A phenylalanine on a helix, flanked by leucines and a valine, is the landmark of this site on an SRPBCC family protein from a Gammaproteobacteria bacterium. Nearby loops add a glutamine, serines and aspartates. The binder is a 115-residue nanobody, and numbering runs sequentially along each chain. Every structure and binding verdict here comes from computation, not measurement.

Target: MKKTLFSSSSFVKYFTILPTVVVLSFYTPFAQKIERAFIEEELTRVETNPDQSIEISINAPLQFVFDFLSTRLNEYIADARSLEFNHTSSESSGELGKGSVRKLTMEDNDFLIQRFLQFDPPFSYAYLTDMEESTLQAPLNYSLARYEFSEPDEGKTLVRVSVVYEPSSRLLAFFVRRVFNSALRKDFQRAREIIESNYQQTTQ

Starting nanobody: EVQLVESGGGLVQAGESLRLSCAASGSSVSRAWVGWYRQPPGKQREGVAAISSLGDTHYAESVKGRFAISKANAKNTVYLQMNSLRPEDTAVYYCKVYVNRNDYWGQGTQVTVSS

This is the structural model for those sequences.
């Protein structure tokens, strides 16, 4: 069955102009200036009083785990099809870093846009998911996730994942907390299995 | 315009089953968060079950193990299967759909469980 977008030349010109304007508007005032105090408050909250937090032990070295989780999101999120990066605003000169944007596309073509707020390899990173920039439906205005990595024993990595979020629907807030917690645990159990398998193949 | 039509309510005996349906038009339930809520007589509306846009489910403790939420994407319909019904399950049941950052409610369907 065909998608709703057809190749009318007038329609294509209209969409080309709109995405450009929207990107410039979100890019400049949202990412860097208007949201600074809000972002700093949420970065503090995710470290000190998160809405969700899990710890996962993974039998693989620190750098391997860090690289996998930060760059291969589509491999452990269920029904994910692809992952793309835009490093244009990255502080790391065209590489993944603070300011990078990643786009996770699902099998049904819904997507999430995630903007990196911190990136300190191999120890930590944080990103913001603004649901206004994303098409995946969730009753959230945004979420902010922080990943912390340590290697308490050689070849074993401890990952703490902490999340803060703002529900956009008061009546669904109760369910959001529970569904999000269940999904988070399931996704990271899957991630551990894949990382451990991939690492074993790399050493052979 | 998103519209929701609930059906499947009625009068049943304790221990019996019912299946509620929430048929949607104007948007796809496959991409939506859907919740079932109920309002018992003289009480506030309470959450019963939810299914996310990715298919993850959650249930209120009072119904866990007895109720099941599901989607039939081909019919653009969400179901609430209610097994082992009890008199305290008596309520008006509401479907709520969250999609495109808006909430939409059905008008409700009455479920009455006699002892």

Each candidate is made from, and compared with, the current lead, initially the starting nanobody.

## Candidate 1

Does A32→K make the nanobody bind better?

Prediction: No, it binds worse. A32 in CDR1 only grazes target Q137, and with lysine no reliable complex emerges. A long, charged side chain may not fit here.

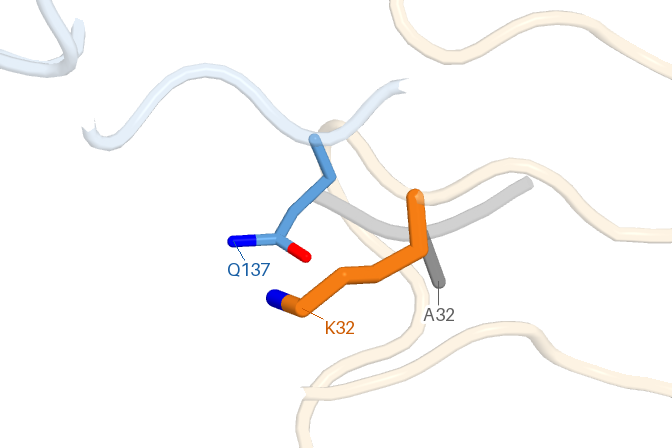
A32→K overlaid on the earlier pose near target Q137, with the old side chain gray, the new one orange and target residues blue. Here and below, any dashes link polar atoms that lie close in one sampled model; the description keeps to bonds found in a majority of the models.

## Candidate 2

Is D56→T + R101→N + D103→E better, worse or a tie?

Prediction: Worse. In the lead, D56 in CDR2 and R101 in CDR3 form salt bridges with target K186 and E132 respectively, while binder D103 hydrogen-bonds to target S169. The candidate's placement is uncertain, perhaps because those bridging charges are gone.

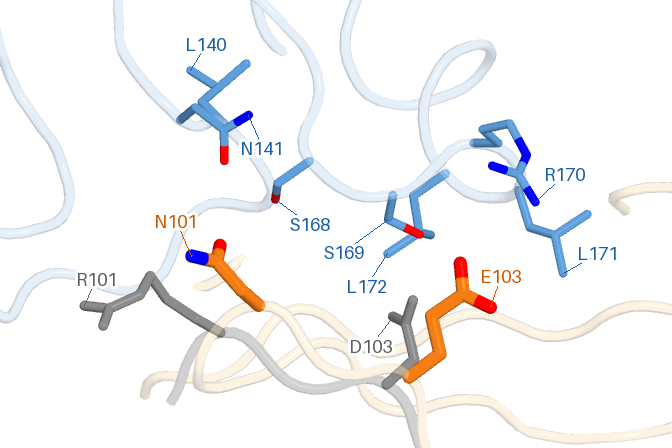
R101→N + D103→E overlaid on the earlier pose near target N141, S168 and S169.

## Candidate 3

What affinity change is expected from W33→F + Y98→F + V99→L?

Prediction: An increase. In CDR1, F33 gives up tryptophan's hydrogen bond to the target's Q137 backbone, keeps contact with P139, F175, V176 and V179, and trades A138 for L172. In CDR3, F98 loses a hydrogen bond to target S168 but stays against A138, P139 and L172. Binder L99, like valine, rests on target Q137.

Nonpolar rings plausibly suit this largely hydrophobic patch, though the gain belongs to the swaps together. This becomes the current lead.

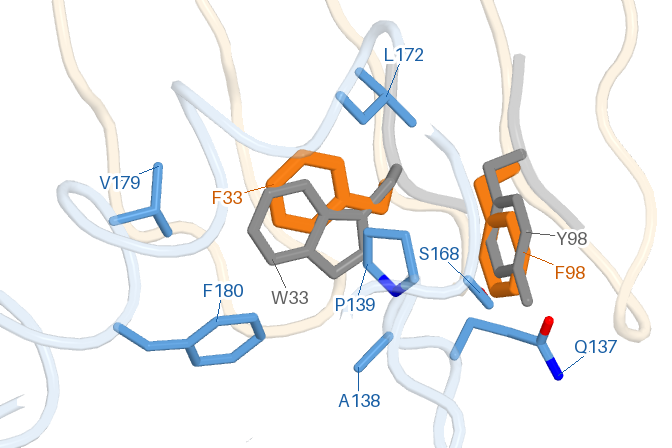
W33→F + Y98→F beside target A138, P139, L172 and V179.

## Candidate 4

How does H58→I + N102→R + D103→E alter the interaction?

Prediction: It is essentially unaltered. I58 in CDR2 keeps histidine's contacts with target F175 and R178 and adds V179. In CDR3, position 102 has no lasting contact either way, and E103 preserves the hydrogen bond to target S169. Elsewhere, the binder's Y59 backbone gains a hydrogen bond to target R178, while binder K96 leaves target L171. These shifts may offset one another, and the lead stays.

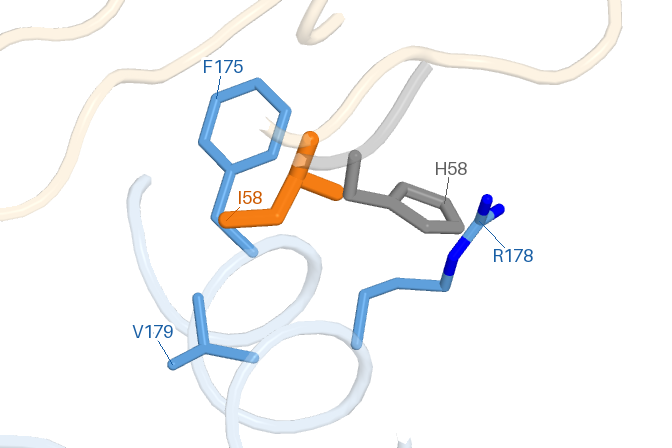
H58→I beside target F175, R178 and V179.

## Candidate 5

How does S52→L + S53→G + D56→V affect complex formation?

Prediction: It is strongly disfavored. In the lead's CDR2, S52 brushes target V179, S53 hydrogen-bonds to the target's Q137 backbone, and D56 pairs with target K186. The swaps strip polar groups from this loop, which may be why no dependable binding arrangement appears.

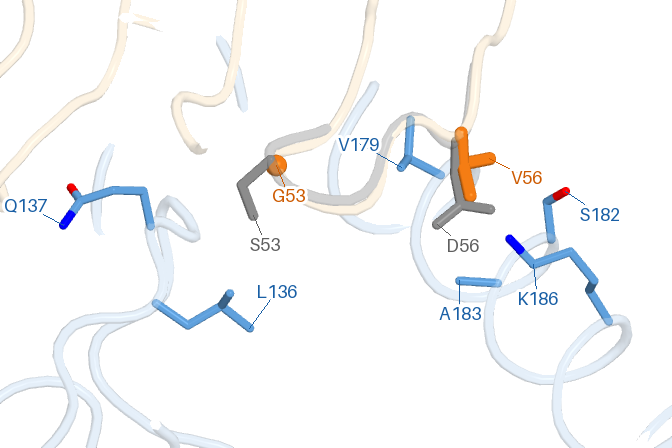
S53→G + D56→V overlaid on the earlier pose near target Q137, A183 and K186.

## Candidate 6

What does S52→T + D56→R + D103→E do to binding?

Prediction: It strengthens binding greatly. Reversing the charge at binder position 56 moves its salt bridge from target K186 to D79. The binder's longer E103 keeps the hydrogen bond to target S169 and also reaches L172, while binder T52 still only skims target V179.

Binder L54 gains target D79 and D108, binder A60 meets target F174, and binder S53 loses its hold on target Q137. This suggests that the nanobody settles a little differently, with no single swap shown to be responsible. All three carry forward in the new lead.

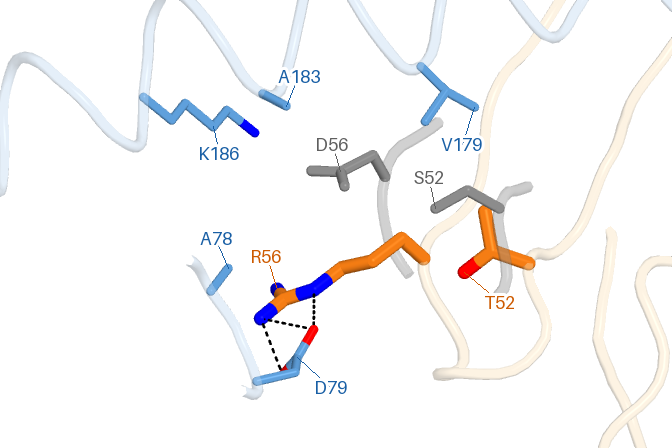
S52→T + D56→R beside target D79, V179 and K186.

## Candidate 7

Does S53→Q + L99→V + E103→Y improve binding?

Prediction: No, it binds far worse. The lead's S53 lies loosely by target D108, L136 and Q137, its L99 rests on Q137, and its E103 engages target S169 and L172. The candidate cannot be placed reliably. Added bulk at 53 or 103, the lost charge or shorter reach at 99 could each contribute.

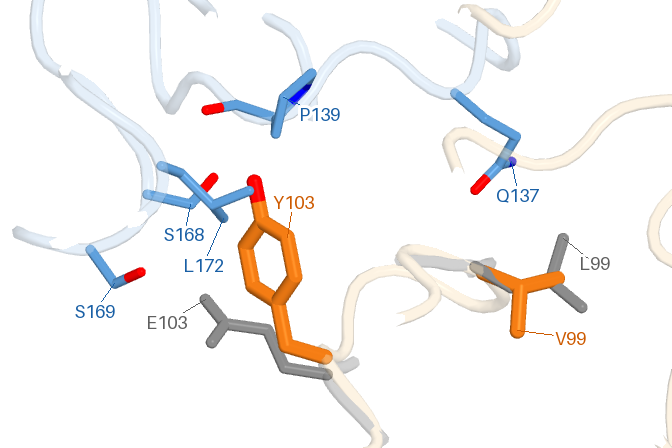
L99→V + E103→Y overlaid on the earlier pose near target Q137, S169 and L172.

## Candidate 8

Is H58→I better, worse or a tie?

Prediction: Better. In this lead, H58 contacts only target V179, whereas isoleucine spans F175, R178 and V179. Its branched hydrocarbon probably fits this helix face more snugly, although binder F98 loses target L172. The same swap is part of a tie in candidate 4, where other swaps accompany it and histidine already reaches F175 and R178. This becomes the current lead.

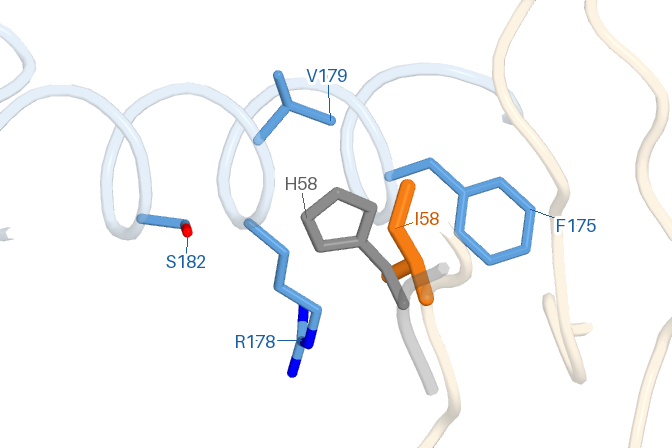
H58→I beside target F175, R178, V179 and S182.

## Candidate 9

What affinity change is expected from L99→V?

Prediction: A decrease. Leucine lies against target Q137, which the shorter valine hardly reaches, and binder R101 loses a hydrogen bond to target S168. Reach seems to matter at this CDR3 position, and L99 stays.

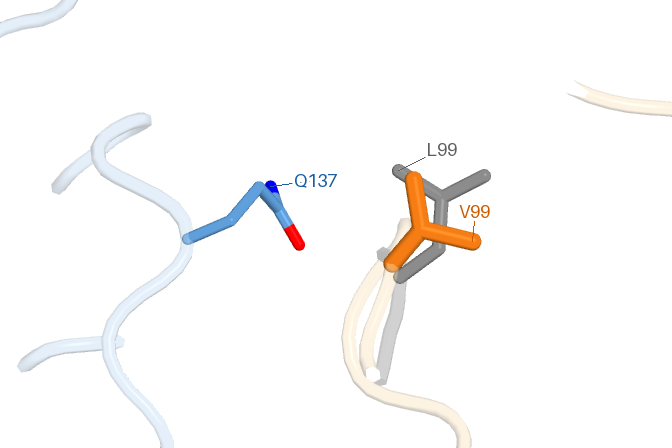
L99→V beside target Q137.

## Candidate 10

How does F98→I alter the interaction?

Prediction: It is sharply diminished. The lead's F98 nestles against target Q137, A138, P139 and S168, and isoleucine yields no convincing complex. Both are hydrophobic, so the ring's size and flat shape probably matter.

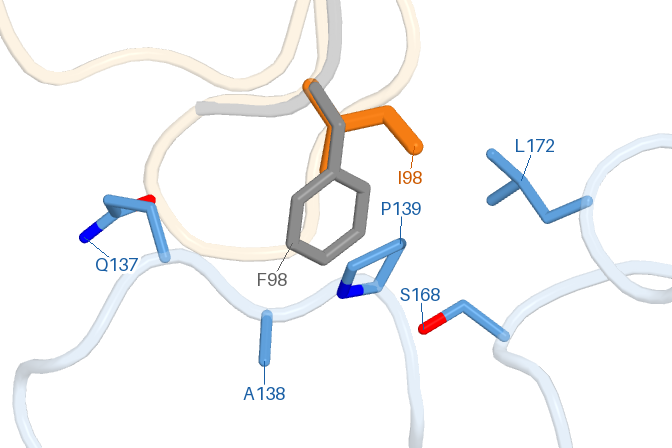
F98→I overlaid on the earlier pose near target Q137, A138, P139 and S168.

## Candidate 11

How does R56→I + F98→W + L99→I affect complex formation?

Prediction: It is strongly disfavored. Binder R56 only grazes target D79 in this lead, and I56 finds no steady partner. W98 keeps phenylalanine's contacts and adds target L172, but I99 scarcely meets target Q137. Binder R101 also loses hydrogen bonds to the target backbone at A138 and L140. The larger ring or altered branching may displace CDR3, and binder S53 regaining Q137 does not compensate.

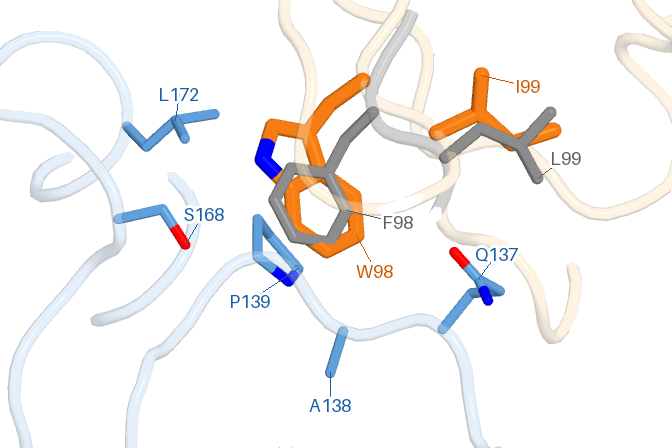
F98→W + L99→I beside target Q137, A138, P139 and L172.

## Candidate 12

What does T52→R + R56→I + F98→L do to binding?

Prediction: It weakens binding severely. The lead's T52 and R56 lightly touch target V179 and D79 respectively, while its F98 sits against the target's Q137–P139 loop. No trustworthy arrangement results. Losing the ring is a plausible cause, as in candidate 10, but a bulky arginine at 52 could also interfere.

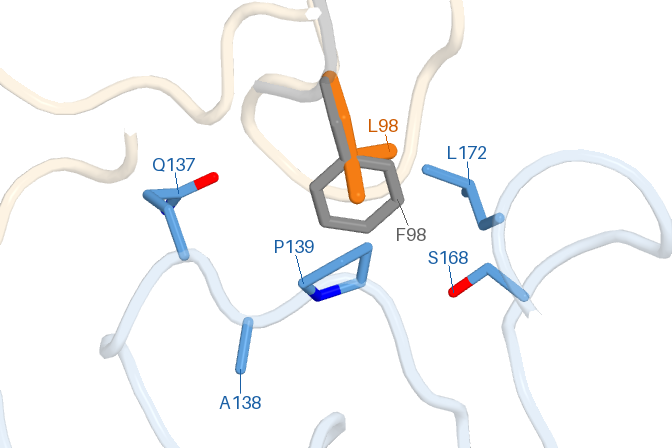
F98→L overlaid on the earlier pose near target Q137, A138 and P139.

## Candidate 13

Does L54→N + R56→Y + N100→I improve binding?

Prediction: No, it binds far worse. In the lead, L54 contacts target D79, M106, D108 and L136, with binder R56 at the fringe. Binder N100 hydrogen-bonds to target Q137 through both backbone and side chain. The candidate's position is unresolved, possibly because 54 loses its hydrophobic surface and 100 its amide.

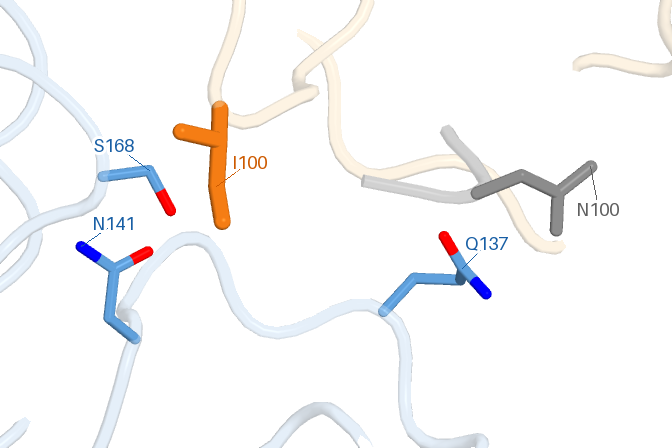
N100→I overlaid on the earlier pose near target Q137, N141 and S168.

## Candidate 14

Is E103→L better, worse or a tie?

Prediction: Much worse. Glutamate hydrogen-bonds to target S169 while leaning on L172. Leucine could supply the packing but not the hydrogen bond, and it gives no reliable complex, suggesting that the acidic tip matters.

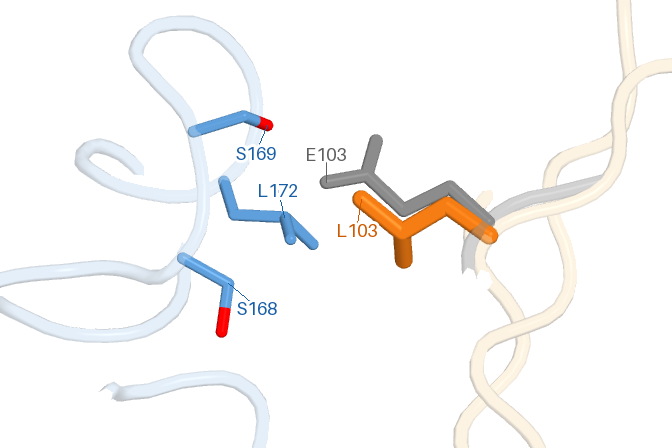
E103→L overlaid on the earlier pose near target S168, S169 and L172.

## Candidate 15

What affinity change is expected from I58→D + F98→W + L99→V?

Prediction: A large decrease. Aspartate brings a charge to where I58 covers target F175, R178 and V179, and the other swaps alter side chains resting on target Q137. With no dependable structure, the cause is uncertain, though L99→V is already unfavorable alone.

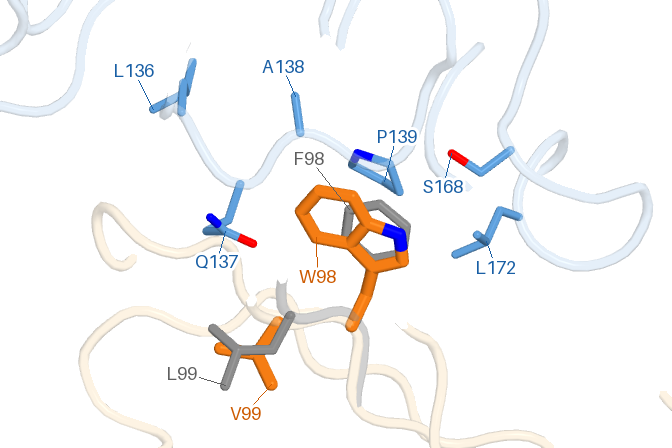
F98→W + L99→V overlaid on the earlier pose near target Q137, P139 and S168.

## Candidate 16

How does R31→H + R56→N + E103→D alter the interaction?

Prediction: It is greatly diminished. In CDR1, H31 replaces a salt bridge to target D110 with hydrogen bonds to D108 and D110. Binder N56, like arginine, just brushes target D79, and the shorter D103 hardly reaches target S169 and L172. The lost charge pair and reduced reach may both contribute.

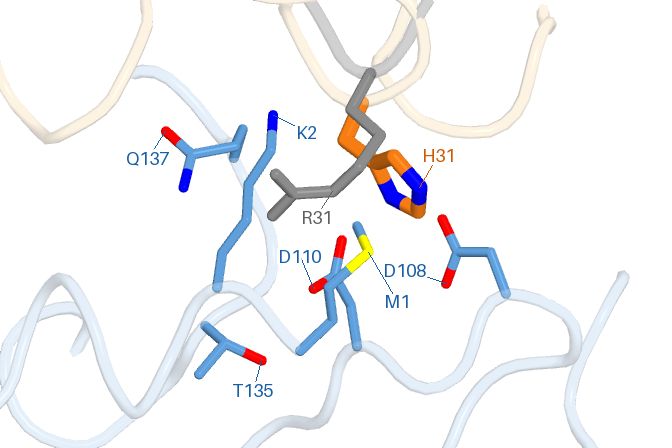
R31→H beside target D108 and D110.

## Candidate 17

How does A50→S affect complex formation?

Prediction: It is strongly disfavored. Both side chains at this CDR2 position sit against target F175, and binder F98 even regains target L172, so the contacts do not explain the drop. Burying a hydroxyl against the ring may be costly.

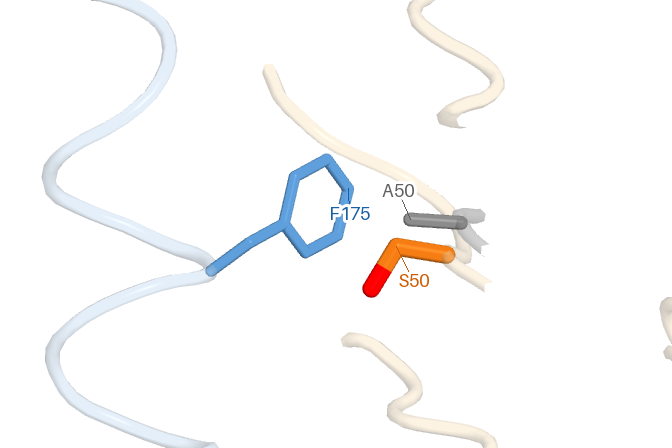
A50→S beside target F175.

## What this target wants

Candidate 8 is the best design overall, predicted to bind far better than the start. It carries W33→F + S52→T + D56→R + H58→I + Y98→F + V99→L + D103→E.

Final nanobody: EVQLVESGGGLVQAGESLRLSCAASGSSVSRAFVGWYRQPPGKQREGVAAITSLGRTIYAESVKGRFAISKANAKNTVYLQMNSLRPEDTAVYYCKVFLNRNEYWGQGTQVTVSS

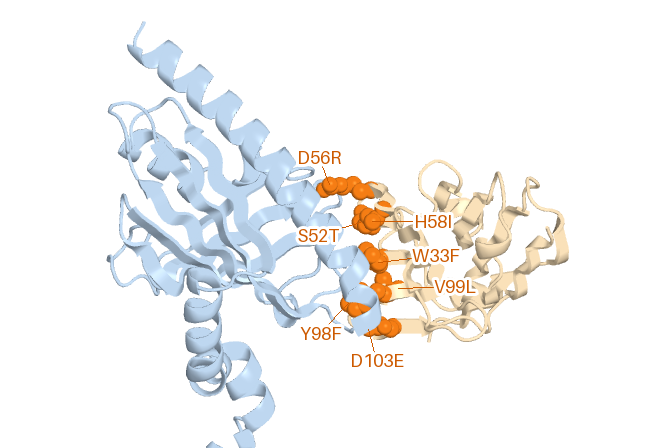
The final complex, with the target pale blue, the binder pale orange and side chains that differ from the start as orange spheres.

The predictions favor a largely hydrophobic face against the target's L171–V179 helix, built from binder F33, Y37, A50, I58, A60 and W105. Along the target's L136–P139 loop, they favor phenylalanine at binder position 98 and leucine at 99, with binder L54 covering L136.

Polar contacts complete the modelled interface: binder E103 with target S169, N100 with target Q137, R31 with target D110, and R101 with the target's loop backbone, N141 and S168. Of these binder positions, only 103 is tested alone. Binder T52 and R56 arrive with a large predicted gain but end with only light contacts.

The predictions argue against lysine at binder position 32, serine at 50, isoleucine at 98, valine at 99 and leucine at 103. They favor nonpolar side chains of the right shape at the center, with polar groups long enough to reach their partners around it.